Mutating a minibinder against a phosphohistidine phosphatase

The target was phosphohistidine phosphatase from Corallincola, or possibly one domain of it.

Target sequence: MLIRHGKSSWTLDAIGDLLRPLNSRGYSNLDVMVGRNILRDNTPDHICCSHAVRAYSTALGLCHGLSITIDKLSICPWIYTAAADEFLSRMQSYWGDNELIWLIGHYPTLESLVTQLVPNCSVKMPTLCCVLLEYDETSSVWHLLDADCPKSNFVLSQVSE

Starting binder sequence: RSISEVLEALKEILEYFPDPKLKKIIEVLEERKAKGEDLDEELLKEIYKIISEIENYYLKHILYFVIGLADGGYSYKYKLFN

Predicted structure:
Amino acid sequence: MLIRHGKSSWTLDAIGDLLRPLNSRGYSNLDVMVGRNILRDNTPDHICCSHAVRAYSTALGLCHGLSITIDKLSICPWIYTAAADEFLSRMQSYWGDNELIWLIGHYPTLESLVTQLVPNCSVKMPTLCCVLLEYDETSSVWHLLDADCPKSNFVLSQVSE
Amino acid sequence: RSISEVLEALKEILEYFPDPKLKKIIEVLEERKAKGEDLDEELLKEIYKIISEIENYYLKHILYFVIGLADGGYSYKYKLFN
């Protein structure tokens, strides 16, 4: 499960990007998303977030609203810095016995990752957009299974290029 | 990390979490900024003490994370509190 962090304040030049917090709308959208089936029906074995305050606050909000222990949460600074083509190799250490992992990251890297893994799928990921992907070991292909976001009129695009 | 950067982050958090202990942290930081002072070890200890008294578990963890980033050692300090 790929999750873009919640809405944050606009860039403040006097504040480091890592410190930029969620705004009130970001927290309202967390309350919306914890009620959505994409999250409730896909309980994670592990959660990874970047070390940005907005990503961490999103992860905590999801754990709280879905009654997930924070013992499942790892802070992974590489989610903030790595290019999309590094994500699969970086994730290998987390798969072990884990079947479903939530990854809370950033624009544009998460959209690039979806495009890399599911060619011919162009998905915009607004804040708190959730994209569920599954690897088919038989075909060695990734499938986009579901997507949802706080906007009620969000429509999953299978092909938009 | 400057007091100004931390204050801006905490004021944004306060809009959603109107907690009196968070207000106190902001007041302490505003006072030190007005004196032309910056973050130091004594100030950080005072802030961590106030955070430890916060009852809202969610807010407490967010504030530990924010202050830990400003202190430059957020990851190990957060894990010590879990």

Every structure and binding outcome here is a computed prediction, with nothing measured.

The first design made the mutation F65V in the binder's fourth helix and was predicted to destabilize the complex severely. The phenylalanine had rested against target H51, V53, Y56 and I75. With valine, the binder could not be placed reliably on the target, so there were no new contacts to interpret. The short, branched side chain may have been unable to fill the site. The starting sequence remained the incumbent, the best design so far and the base for the next.

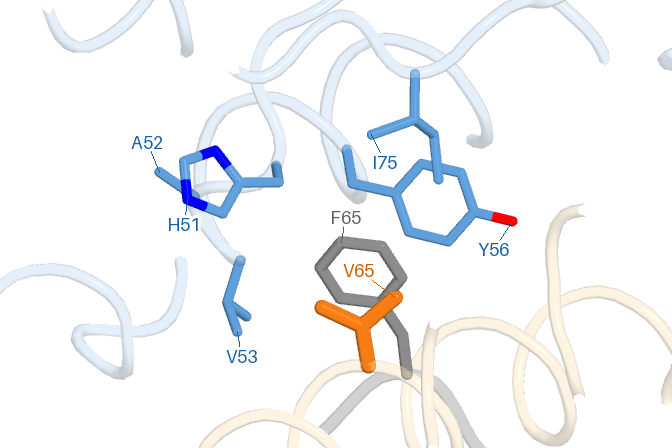
Binder mutation F65V, with the old side chain in gray, the new one in orange, and target H51, A52, V53, Y56 and I75 in blue. Dashes in these pictures mark polar contacts in a single prediction; the description keeps to bonds found in a majority of the models.

F65L, at the same position, was predicted to stabilize the complex. Leucine held on to target V53 and Y56 while giving up H51 and I75. Elsewhere, binder E12 gained a hydrogen bond to target S9, and binder H61 settled against target Y56. Leucine reaches farther than valine but is less bulky than phenylalanine, so it may have filled the site while letting the helix seat better. This design became the incumbent.

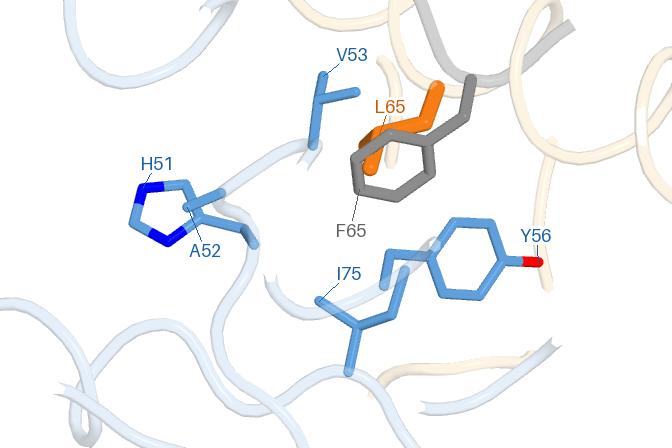
Binder mutation F65L beside target H51, A52, V53, Y56 and I75.

With E12Y, in the binder's first helix, the prediction was a less stable complex. Glutamate had touched target P21 and formed a hydrogen bond with S9. Tyrosine spread across target S9, L12, P21 and N23 but lacked that bond. The wider contact apparently did not repay the loss of a well-placed polar interaction, and the mutation was dropped.

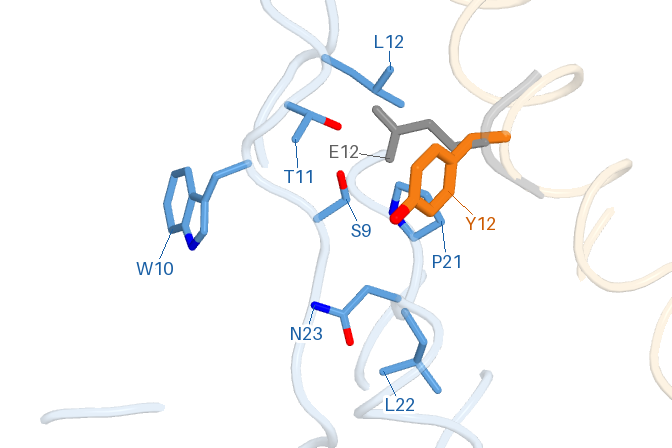
Binder mutation E12Y with nearby target residues, including S9, L12, P21 and N23.

Y16F, a turn farther along that helix, left predicted stability about the same. Either ring lay against target Y27. Phenylalanine is tyrosine without its hydroxyl, so that group seemed to contribute little here. The incumbent kept Y16.

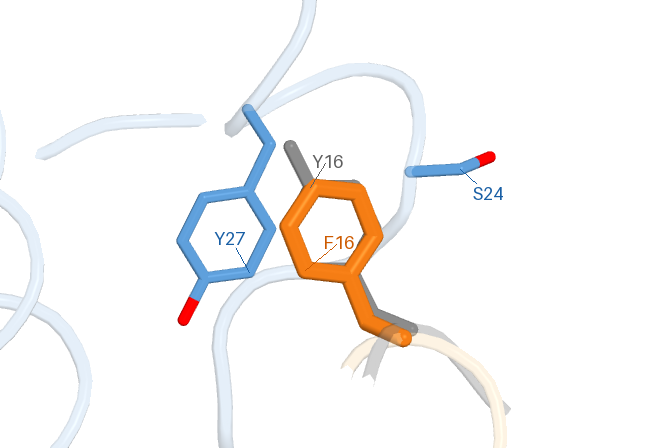
Binder mutation Y16F next to target S24 and Y27.

The next design carried Y74L in a binder loop and was predicted neither to stabilize nor to destabilize the complex appreciably. The incumbent's tyrosine had no persistent contact with the target, and leucine found none, which fit the neutral result. The mutation was not retained.

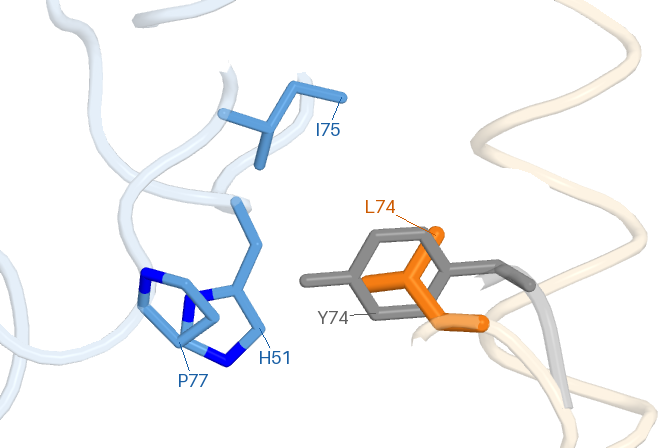
Binder mutation Y74L with target H51, I75 and P77.

S2M and L80N, introduced together, were predicted to stabilize the complex. Near the start of the binder's first helix, methionine reached target I15, where serine had made no lasting contact. In the binder's terminal loop, asparagine gave up the contact that leucine had made with target I75. The new hydrophobic pairing was a plausible source of the gain, but neither mutation was tested alone, so neither could be credited. Both passed into the new incumbent.

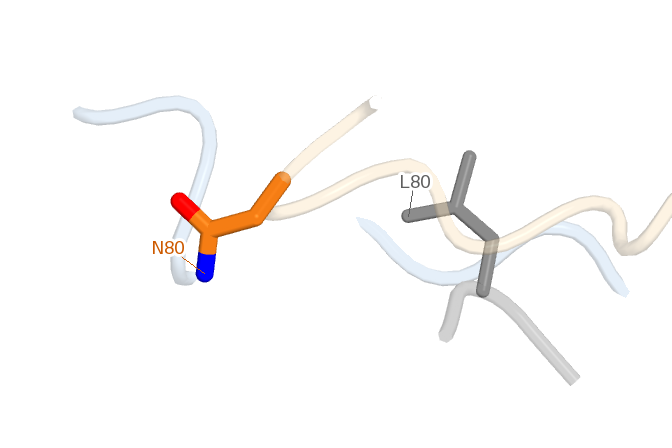
Binder mutation L80N, with the old binder overlaid on the new pose and no target residue near enough to draw.

Pairing L65Q with L69E in the fourth helix was predicted to destabilize the complex greatly. Binder L65 had covered target V53 and Y56, while binder L69 had lain against target L18 and L19. The mutant had no trustworthy bound arrangement. Burying an amide and a carboxylate against largely nonpolar side chains strips them of water with little in return, a likely explanation, although their separate effects were unknown. Both leucines stayed.

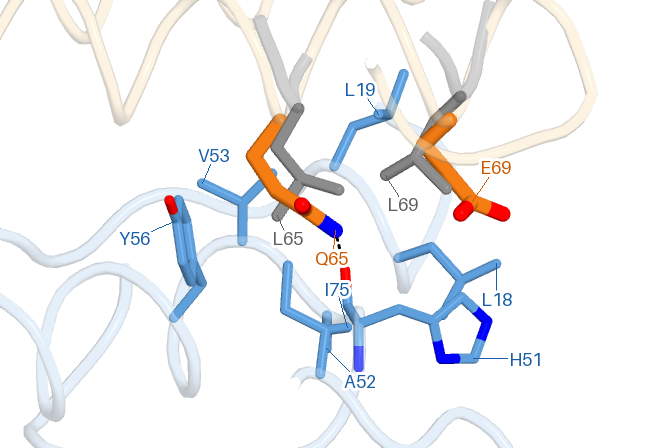
Binder mutations L65Q and L69E among target L18, L19, H51, A52, V53, Y56 and I75.

Another design combined Y16D with L69Q and was predicted to destabilize the complex. Aspartate still touched target Y27 and added S24, though it had no ring to offer. Glutamine kept target L19, lost L18 and formed a hydrogen bond to the backbone of H51. Binder Y74 also picked up target H51 and P77. These additions may have been worth less than the nonpolar packing surrendered, but the loss could not be assigned to either mutation. The incumbent stood.

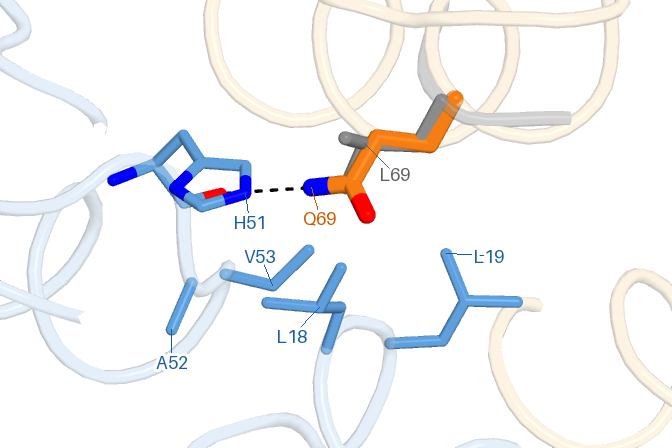
Binder mutation L69Q near target L18, L19, H51, A52 and V53.

Y58R, earlier in the fourth helix, was predicted to stabilize the complex strongly. In the incumbent, tyrosine had contacted target L60 and H64, and arginine kept only H64, so the local contacts did not explain the gain. Farther away, however, binder Y74 came to rest on target L18 and L19, and binder Y76 on target H51. Exchanging a rigid ring for a flexible, charged side chain may have let the binder shift and bring that loop closer. The design became the incumbent, adding Y58R to F65L, S2M and L80N.

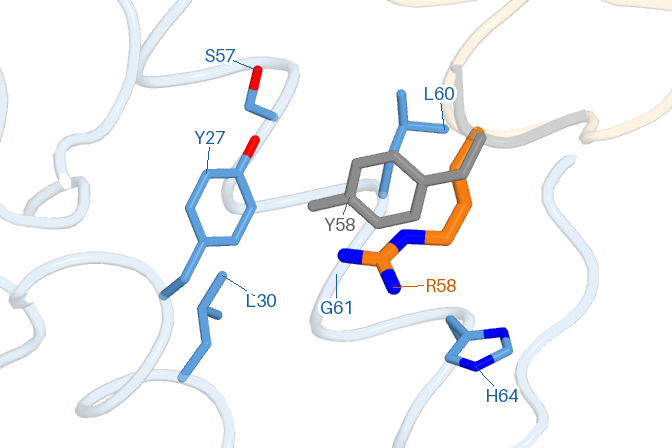
Binder mutation Y58R with target Y27, L30, S57, L60, G61 and H64.

I67M, also in the fourth helix, made no clear difference to predicted stability. Neither side chain engaged the target consistently. Binder Y74 traded target L18 and L19 for H51 and P77, and binder H61 lost its hydrogen bond to target Y56, which suggested that these contacts could rearrange at little net cost. The incumbent retained I67.

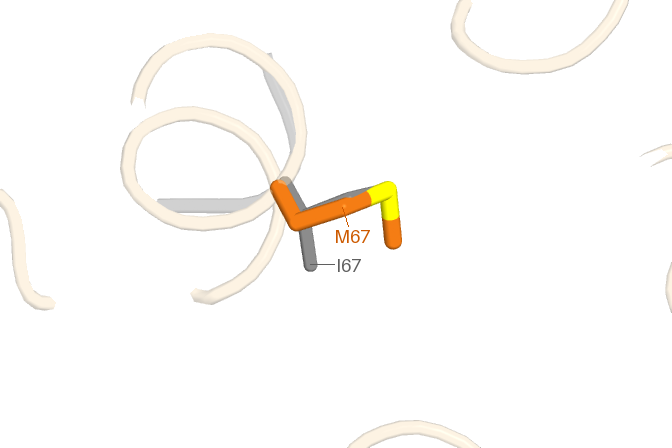
Binder mutation I67M, with no target residue close enough to be shown.

After F81N, in the terminal loop, the complex was predicted to be about as stable as before. Phenylalanine had leaned on target I75, whereas asparagine had no regular partner. Binder Y76 also let go of target I75, and binder Y74 of target L18. The tail's packing therefore appeared dispensable, but removing it brought no advantage and the incumbent was unchanged.

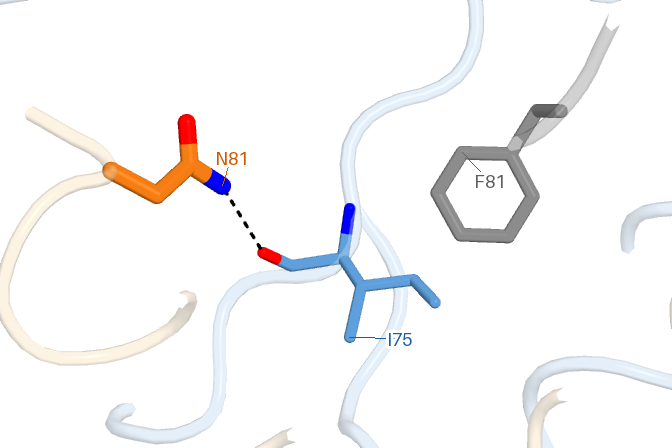
Binder mutation F81N beside target I75, with the old binder overlaid on the new pose.

I62N, in the fourth helix, was predicted to destabilize the complex sharply. Isoleucine had fitted against target S57 and L60. Asparagine stayed on S57 and formed a hydrogen bond with it, but lost L60. Binder Y57 also parted from target I70, binder Y74 left target L18, and the hydrogen bond from binder H61 to target Y56 disappeared. A new hydrogen bond often just replaces one made with water, so it probably could not make up for the lost hydrophobic packing. The mutation was discarded.

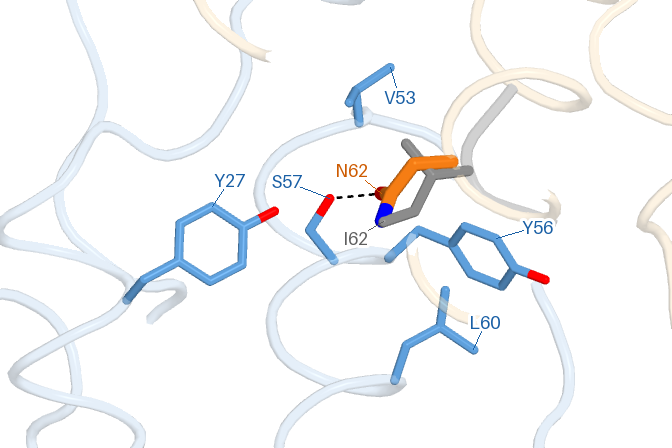
Binder mutation I62N among target Y27, V53, Y56, S57 and L60.

For E5F, in the first helix, the prediction was a large destabilization. Glutamate had only grazed target I15, G16 and L19. Phenylalanine packed against I15, while binder Y74 lost target L19 and binder Y76 lost target P77. These modest changes did not account for the size of the effect. The ring's bulk or the missing negative charge may have altered how the binder sat. The incumbent kept E5.

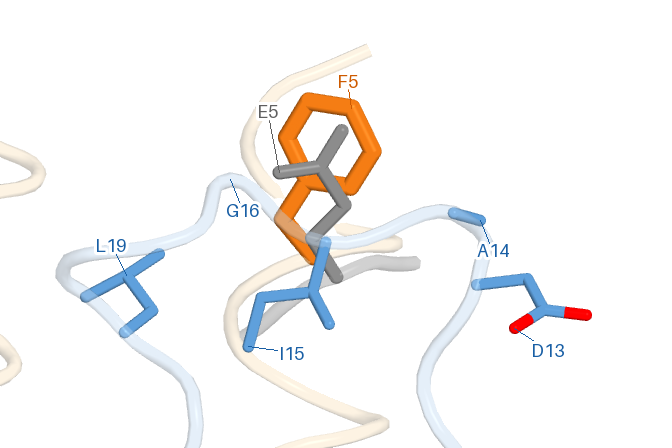
Binder mutation E5F alongside target D13, A14, I15, G16 and L19.

L65V was predicted to leave the complex far less stable than the incumbent's. Valine touched target Y56 but, unlike leucine, did not reach V53. Binder H61 lost its hydrogen bond to target Y56, and binder Y74 moved from target L18 and L19 to H51. Together with F65V, this suggested that valine was too short for the site, and its branching close to the backbone also suits a helix less well. Leucine was retained.

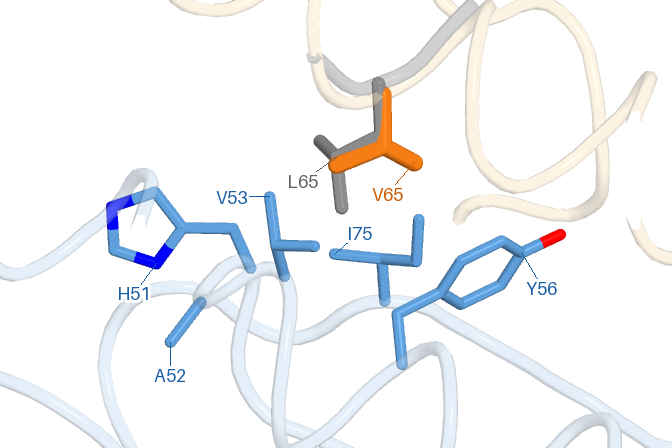
Binder mutation L65V facing target H51, A52, V53, Y56 and I75.

Y16Q and G73S together had essentially no effect on predicted stability. Glutamine preserved the first helix's contact with target Y27 and also met S24. At binder loop position 73, neither glycine nor serine held a contact with the target. Binder Y74 lost target L18 and L19, and binder Y76 lost target I75. Unless the mutations offset each other, binder position 16 did not need an aromatic ring. Neither was carried forward.

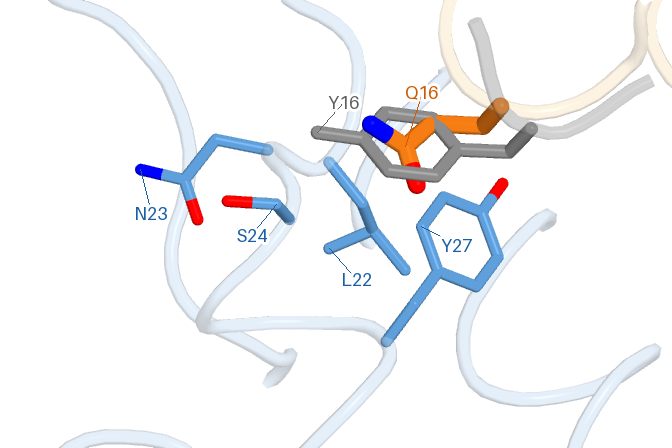
Binder mutation Y16Q with target L22, N23, S24 and Y27.

The best design overall carried S2M, Y58R, F65L and L80N. It had a confidently modeled interface and was predicted to form a far more stable complex than the starting binder.

Final binder sequence: RMISEVLEALKEILEYFPDPKLKKIIEVLEERKAKGEDLDEELLKEIYKIISEIENYRLKHILYLVIGLADGGYSYKYKNFN

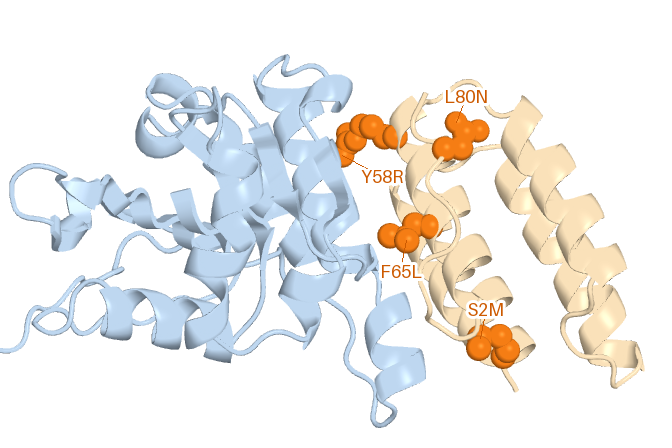
The whole final complex, with the target in pale blue, the binder in pale orange and the side chains that differ from the start as orange spheres.

Against this target, the predictions favored a hydrophobic face on the binder's fourth helix: I62 against target S57 and L60, L65 against target V53 and Y56, and L69 against target L18 and L19. Leucine was the best residue tried at binder position 65, ahead of phenylalanine and far ahead of valine, while the case for L69 rested only on paired mutations. At binder position 58, beside target H64, arginine was much preferred to tyrosine. Binder Y57, H61 and V66 completed this face but were never varied.

On the binder's first helix, the predictions favored glutamate over the aromatic residues tried at positions 5 and 12, with E12 forming a hydrogen bond to target S9. Binder M2 and N80 were favored as a pair. Binder position 16, against target Y27, tolerated phenylalanine and, alongside G73S, glutamine, and positions 67, 74 and 81 accepted the replacements tried. For predicted stability, the changes to avoid were valine at binder position 65, bulky rings at 5 and 12, and polar or charged side chains at 62, 65 and 69, even where they offered a new hydrogen bond.